# Mutating a minibinder against a phosphotyrosine protein phosphatase I domain-containing protein

Target sequence: MSGKTSVLFVCLGNICRSTMAEGTFRDLVKKEPAYQEKIGRIDSCGTGAYHVGDEPDDRTMSTLEANGITDYTHAARKFSPKDFDTFDYIFAMDKSNLSDLQRLQRQKPDSKAKVMLYGEYSGKGKAEVVTDPYYGGRDGFSKAYEQCMRFGKEFLKEIVDGEE

Starting 70-residue binder: GSSVSKKQKKKDIAEMKKIVKELEEAEKEPNPDHKKIKKILKRGEKLLERDPELKNEKGDGQFLYRVIRD

This is the structural model for those sequences.
């Protein structure tokens, strides 16, 4: 079976929102054999090199752990143009991430990766951005978790159930 | 409000802008020095702890807050 779908999550520094998205998405796929058969590589990165080599933010990890996701690890890295060749979907956490990725993609006109907001899969009829955890007070990490779970479920529903 | 707080806020905004400029310049280098970037980020984190309202300053304040935590 060729044609597994590979997915990349992108925020600014690759320690909070994109690692929340990756951690939740890996867990969704791990728990369902049908998703495991359709989904290939899963990774995350940042548009800037501000945290390269760092583990995810402790609060991202604590939020994942509180929700039963205890096996996720990651070292922050910067987006590479080679990612356009590796991944079928490149999901931006917010509009600034999206703009940066779209600018980079114009430099690779043969790229077929789909660059879009993760929150296009909001499930609510209107696109969302993943909430910046620090503007939501103490609940900001929990809200980002809930968004990432919802967006991931909606995406998987479309990819697994959409076309046969 | 406090007149001392207003004078300190102007100084904090200036320091914030300097931190953001240094951070962006360091990140754009062809082979960024991650230890240098971590030091600049730590200065930014300490500034935001002292003056939390800076996170709401459009542009540089919002950027600094995001880059430290995102």
């Amino acid at each position: 079976m060729s044609g597994k779908t590979s997915v990349l999550f992108v925020c600014l520094g690759n320690i909070c929102r994109s690692t929340m998205a990756e951690g939740t998405f890996r867990d969704l796929v791990k728990k369902e054999p049908a998703y495991q058969e359709k989904i290939g590589r899963i990774d995350s990165c940042g548009t800037g090199a501000y945290h390269v080599g760092d583990e995810p933010d402790d609060r991202t990890m604590s939020t994942l752990e509180a929700n039963g996701i205890t096996d996720y690890t990651h070292a922050a890295r910067k987006f590479s143009p080679k990612d356009f060749d590796t991944f079928d979907y490149i999901f931006a956490m917010d509009k600034s991430n999206l703009s940066d990725l779209q600018r980079l993609q114009r430099q690779k006109p043969d790229s077929k990766a789909k660059v879009m907001l993760y929150g296009e899969y909001s499930g609510k009829g209107k696109a969302e951005v993943v909430t910046d955890p620090y503007y939501g007070g103490r609940d900001g990490f929990s809200k980002a978790y809930e968004q990432c779970m919802r967006f991931g479920k909606e995406f998987l529903k479309e990819i697994v159930d959409g076309e046969e | 409000g406090s007149s001392v707080s207003k004078k300190q806020k102007k100084k904090d905004i200036a320091e914030m802008k300097k931190i953001v400029k240094e951070l962006e310049e360091a990140e754009k280098e062809p082979n960024p020095d991650h230890k240098k970037i971590k030091k600049i980020l730590k200065r930014g984190e300490k500034l935001l702890e002292r003056d939390p309202e800076l996170k709401n300053e459009k542009g540089d304040g919002q950027f600094l807050y995001r880059v430290i935590r995102d």

The site covered the target's phosphate-binding loop (Cys11 to Arg17), a neighbouring loop bearing Tyr50, and the aromatic pair Tyr134 and Tyr135. The binder's terminal Asp70 sat in the phosphate-binding loop, while its helices gathered around target Tyr50.

All structures and outcomes here came from computational prediction, not from an assay. Each variant was built on, and compared with, the best design so far, called the baseline.

## E27D

E27D yielded a binder predicted to grip the target about as firmly as the baseline. In binder helix 1, Asp kept Glu's salt bridge to target Lys78 and hydrogen bond to the Ala49 backbone. It traded packing against Gly48 and Ala49 for a backbone hydrogen bond to Lys78. The baseline kept Glu27.

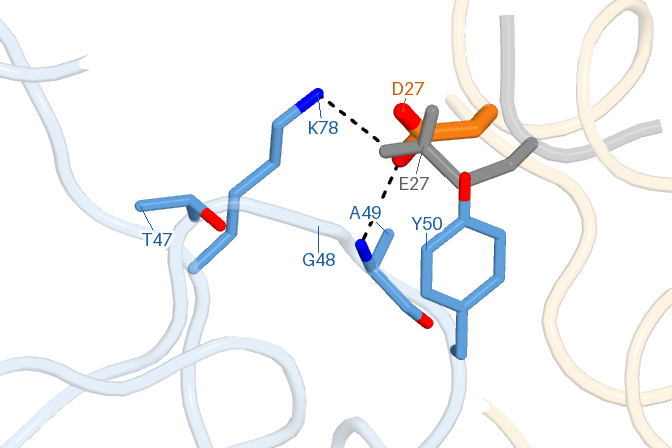
E27D near target Ala49, Tyr50 and Lys78, with the old side chain gray, the new one orange and target residues blue. Each close-up shows one of several predicted models, with close polar atoms joined by dashes; the description keeps to bonds found in a majority of the models.

## L23K + K38M

With L23K + K38M, the predicted verdict for binding was severe impairment. Binder Leu23 (helix 1) had rested against target Tyr50, and Lys38 (helix 2) had paired with target Asp54. The variant had no reliable pose, and the harm could have come from either mutation.

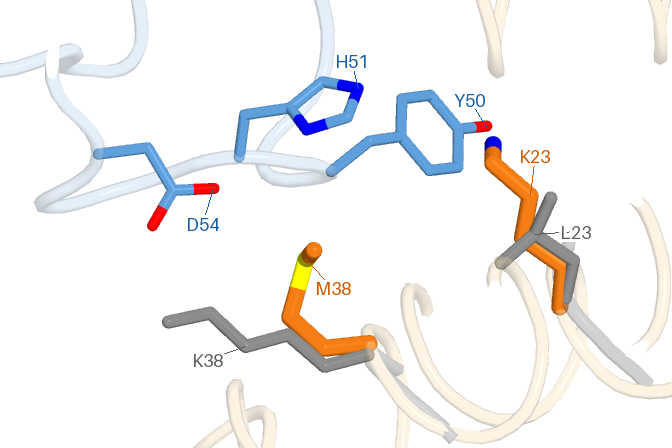
L23K + K38M laid onto the earlier design's pose, near target Tyr50, His51 and Asp54.

## H34Q

Carrying H34Q, the modelled complex appeared more stable than the baseline. In binder helix 2, His34 had only packed against target Val52. Gln kept that contact and added hydrogen bonds to the backbone of Ala49 and Val52, probably because its flexible amide could reach both. This became the baseline.

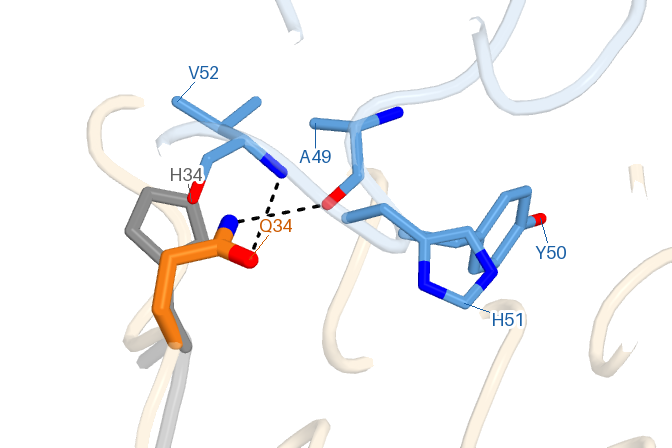
H34Q beside target Ala49 and Val52.

## Y65L + V67A

Y65L + V67A gave a binder predicted to hold the target far more firmly. In binder helix 4, Leu65 gave up Tyr's packing against target Tyr134 and Tyr135. Ala67 lost Val's contact with target Leu12 but kept those with Tyr50 and His51.

Binder Phe63 now reached Leu12, while Arg66 left it and gained a salt bridge to target Asp132. Smaller side chains may have let the helix settle better, though neither mutation was tested alone. Both were carried forward.

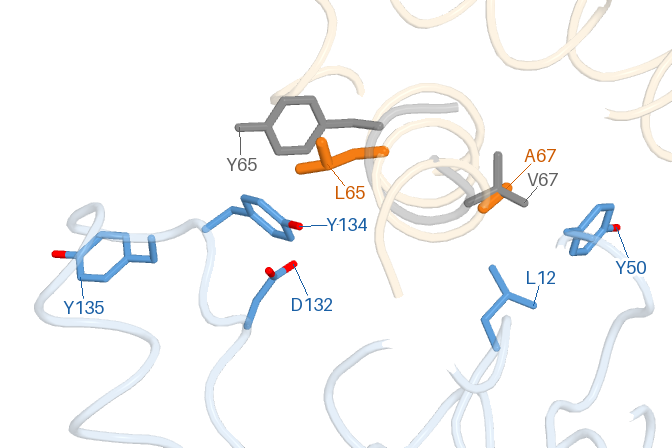
Y65L + V67A among target Leu12, Tyr50, Asp132, Tyr134 and Tyr135.

## Q34E

Introducing Q34E sharply impaired predicted binding. Glu lost both hydrogen bonds to the target backbone and only grazed Val52. It matches Gln in length, but its carboxylate cannot donate a hydrogen bond to a backbone carbonyl, a likely cause. Gln34 stayed.

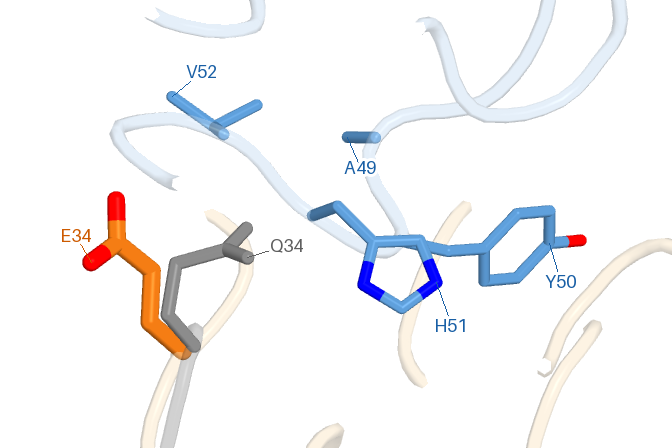
Q34E beside target Ala49 and Val52.

## D70N

With D70N, the modelled complex looked far less stable. Binder Asp70 had formed a salt bridge with target Arg17 and hydrogen bonds to the Leu12 and Arg17 backbone. Asn made only backbone-to-backbone bonds, and binder Arg66 lost its bridge to target Asp94. A pocket built for phosphate presumably needed the negative charge, and Asp70 stayed.

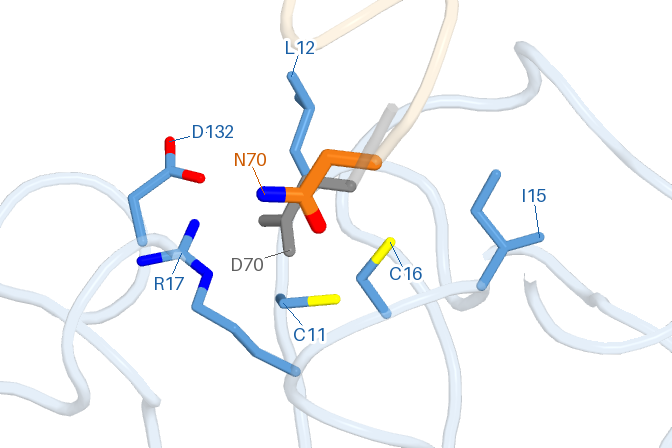
D70N in the target loop from Cys11 to Arg17.

## L41K + I68Y

L41K + I68Y produced a binder expected to grip far less firmly. Binder Leu41 (helix 2) had packed against target Tyr50, and Ile68 (helix 4) had bonded through its backbone to target His51. No dependable pose emerged. Charge beside the Tyr50 ring or bulk at 68 could have been responsible, and the pair was dropped.

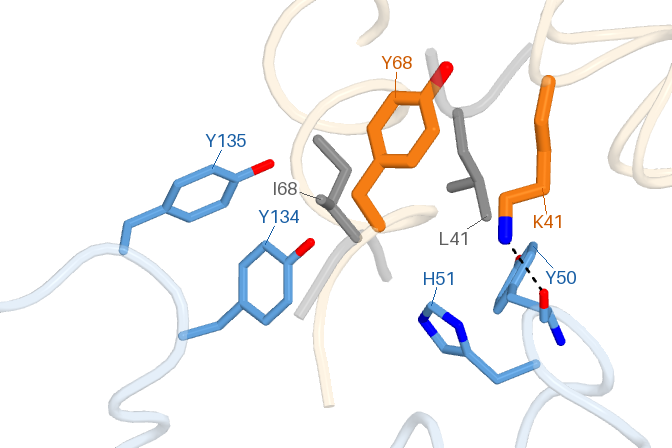
L41K + I68Y near target Tyr50, His51, Tyr134 and Tyr135.

## A67L + I68T

For A67L + I68T, the computed verdict was a large impairment. Binder Leu67 added a contact with target Leu12, but Thr68 lost the backbone bond to His51. Binder Leu23 also left target Tyr50, and Asp70 lost its bond to the Arg17 backbone. The larger residue at 67 may have displaced the helix, though Thr68 could equally have mattered. Neither was kept.

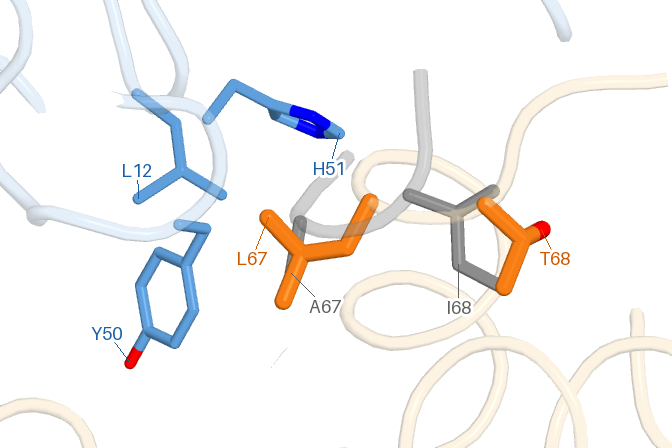
A67L + I68T near target Leu12, Tyr50 and His51.

## D70K

Carrying D70K, the complex was predicted to be much less stable and had no trustworthy pose. A long, positive side chain replaced the carboxylate paired with target Arg17, probably causing both repulsion and crowding. It was discarded.

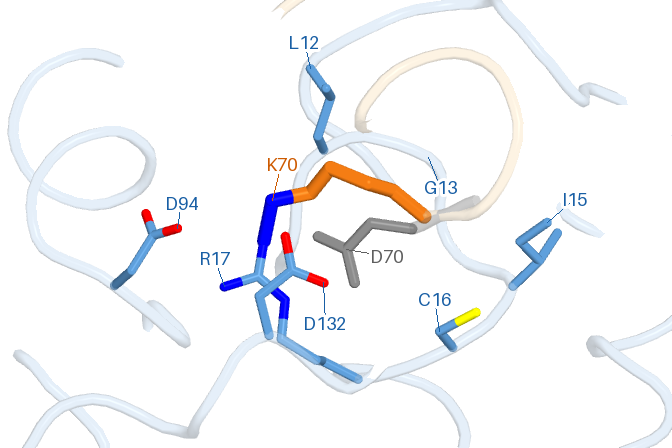
D70K near target Leu12, Cys16, Arg17 and Asp132.

## Q34N

Q34N left the binder with a weaker predicted grip. Asn lost both bonds to the target backbone and scarcely met Val52, while binder Pro32 came off target Ala49. The amide remained but was apparently one methylene too short, so Gln34 was retained.

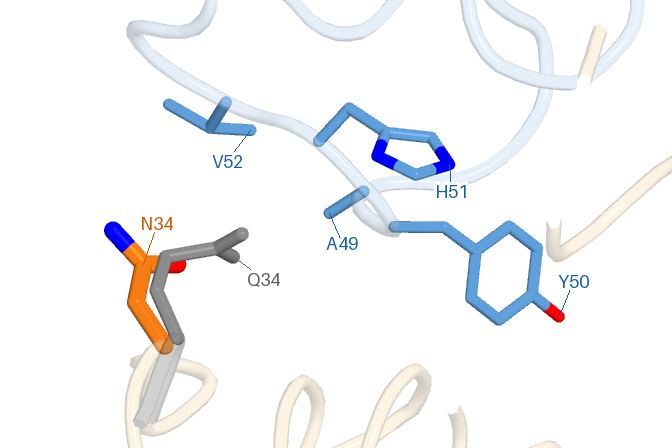
Q34N beside target Ala49 and Val52.

## E27H

Introducing E27H greatly impaired computed binding. His kept the packing against target Gly48, Ala49 and Tyr50 and the bond to the Ala49 backbone. A backbone hydrogen bond replaced the salt bridge to Lys78, suggesting that the charge pair was what mattered. The baseline was unchanged.

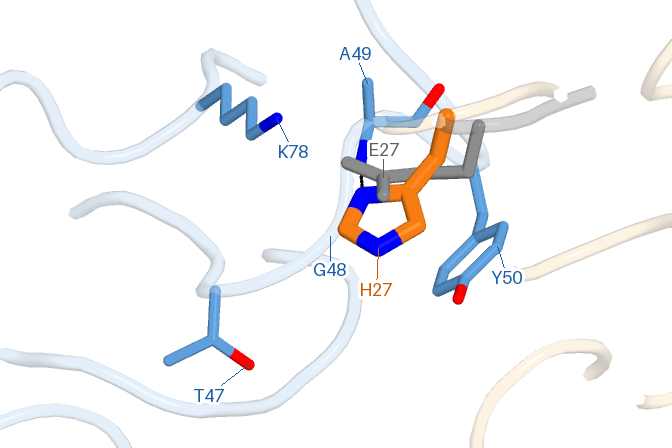
E27H near target Gly48, Ala49, Tyr50 and Lys78.

## R66K

With R66K, the modelled complex appeared less stable. In binder helix 4, Arg66 had bridged target Asp94 and Asp132, whereas Lys reached only Asp94. Both lay near the like charge of target Arg17. The broad guanidinium seemed better suited to spanning two acids, and Arg66 stayed.

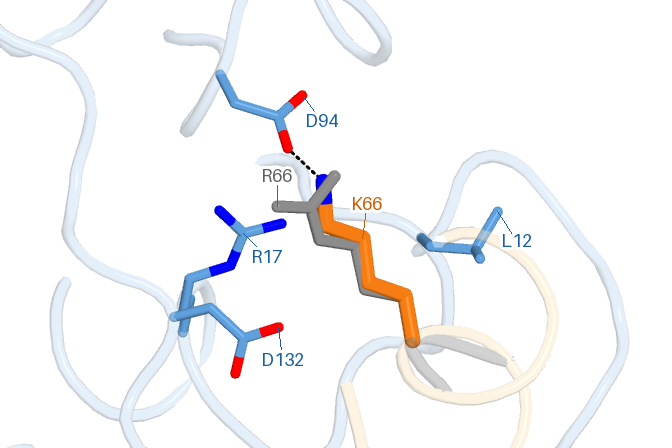
R66K among target Arg17, Asp94 and Asp132.

## E57V + L65Y

E57V + L65Y yielded a binder predicted to grip less firmly. Binder loop position 57 made no consistent target contact as Glu or Val. Tyr65 regained packing against target Tyr134 and Tyr135, but binder Arg66 lost its bridge to Asp94. The ring may have shifted its neighbour, although an indirect effect of Val57 could not be excluded. Both were dropped.

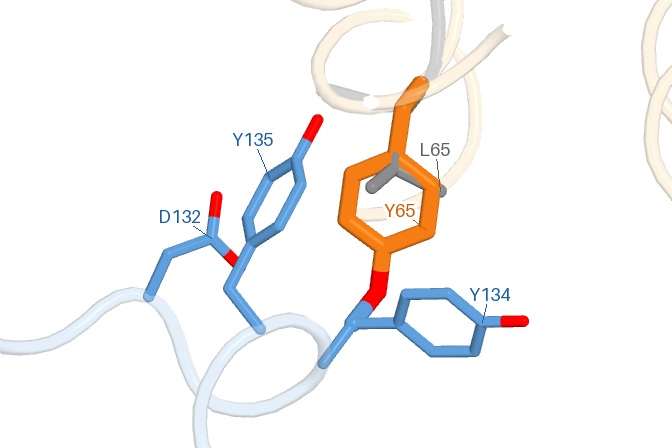
L65Y near target Asp132, Tyr134 and Tyr135.

## E27G + D70Q

The predicted verdict on E27G + D70Q was severe impairment, with no credible pose. The mutations removed the binder carboxylates paired with target Lys78 and Arg17. This fitted the earlier losses at each position, but their shares could not be separated. Neither was kept.

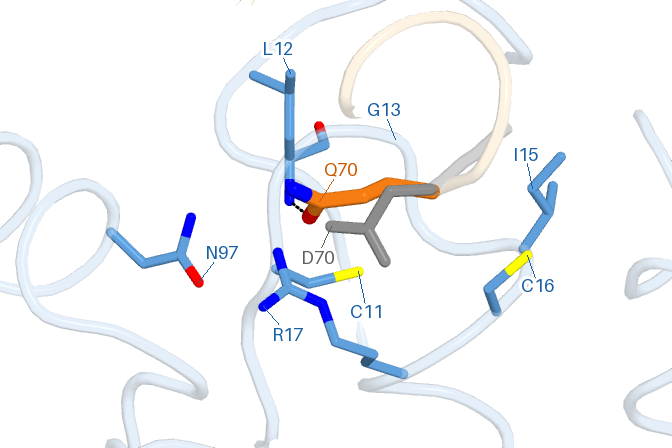
D70Q in the target loop from Cys11 to Arg17.

## L23M

Carrying L23M, the complex looked far less stable in the prediction. Binder Leu23 had packed against target Tyr50, which Met only brushed. Branched Leu probably fitted the ring better than flexible Met, so hydrophobicity alone seemed insufficient. Leu23 stayed.

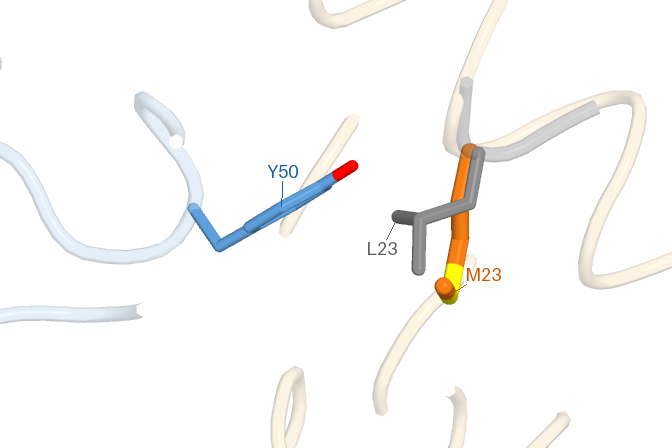
L23M beside target Tyr50.

## E27D

On the present baseline, E27D gave a binder predicted to grip more firmly. Asp again kept the salt bridge to target Lys78 and added a backbone hydrogen bond to it, this time retaining the Gly48 contact. Farther away, binder Arg66 gained packing against target Leu12 and Tyr134, and Asp70 a hydrogen bond to Tyr134.

Since this mutation had earlier been neutral, its benefit apparently depended on the intervening changes at 34, 65 and 67. It joined the baseline.

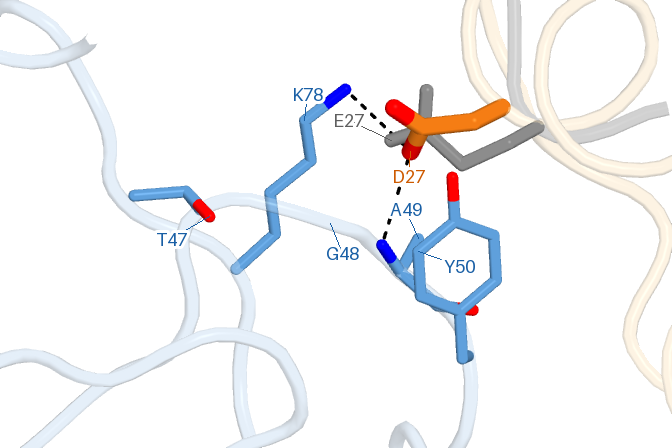
E27D near target Gly48, Ala49, Tyr50 and Lys78.

## I68Y

Introducing I68Y strongly impaired predicted binding. Tyr kept the backbone bond to target His51, but binder Arg66 lost its contacts with target Leu12, Asp94 and Tyr134. The bulky ring may have disturbed the seating of helix 4. Ile68 stayed.

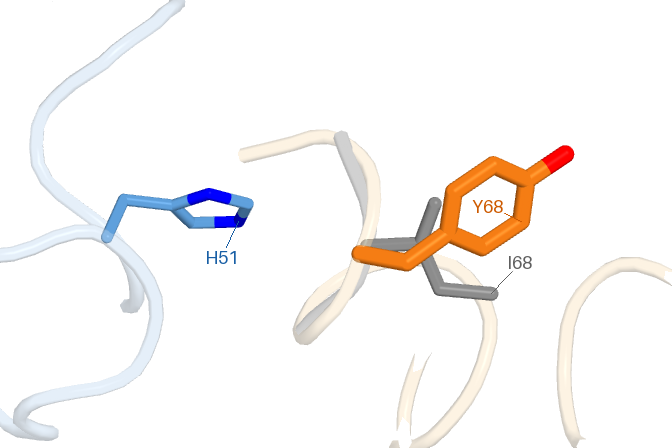
I68Y beside target His51.

## The resulting design

The best design carried E27D + H34Q + Y65L + V67A and was predicted to bind far better than the start. Its interface was confidently modelled, and there binder Leu65 did pack against target Tyr134 and Tyr135.

Final sequence: GSSVSKKQKKKDIAEMKKIVKELEEADKEPNPDQKKIKKILKRGEKLLERDPELKNEKGDGQFLLRAIRD

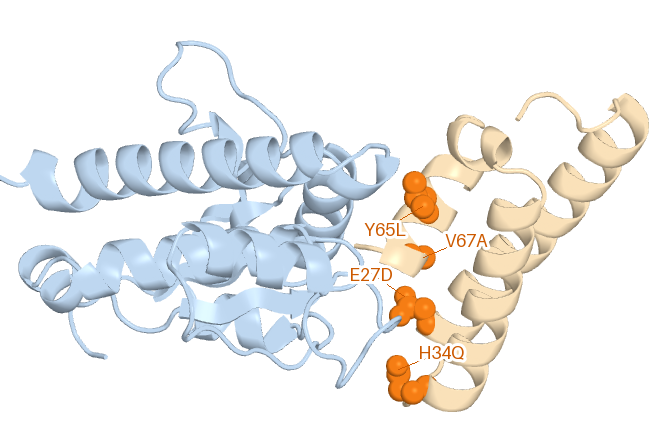
The whole final complex, target pale blue and binder pale orange, with side chains that differ from the start as orange spheres.

## What this target wants from a binder

The predictions favored three charged anchors on the binder: Asp70 in the phosphate-binding loop against target Arg17, Arg66 spanning Asp94 and Asp132, and an acid at 27 facing Lys78. Asp at 27 matched or exceeded Glu, depending on the background. At 34 they favored Gln, a hydrogen-bond donor long enough to reach the target backbone at Ala49 and Val52.

Target Tyr50 was surrounded by hydrophobic binder residues: Leu23, Ile37, Leu41, Phe63 and Ala67. Along helix 4, the predictions preferred the smaller Leu65 and Ala67 as a pair, with Ile68 beside them.

They argued against removing the negative charge at 27 or 70, and against Lys at 66, Glu or Asn at 34, Met at 23 and Tyr at 68. Lysines introduced around target Tyr50 also fared badly, though only in double mutants.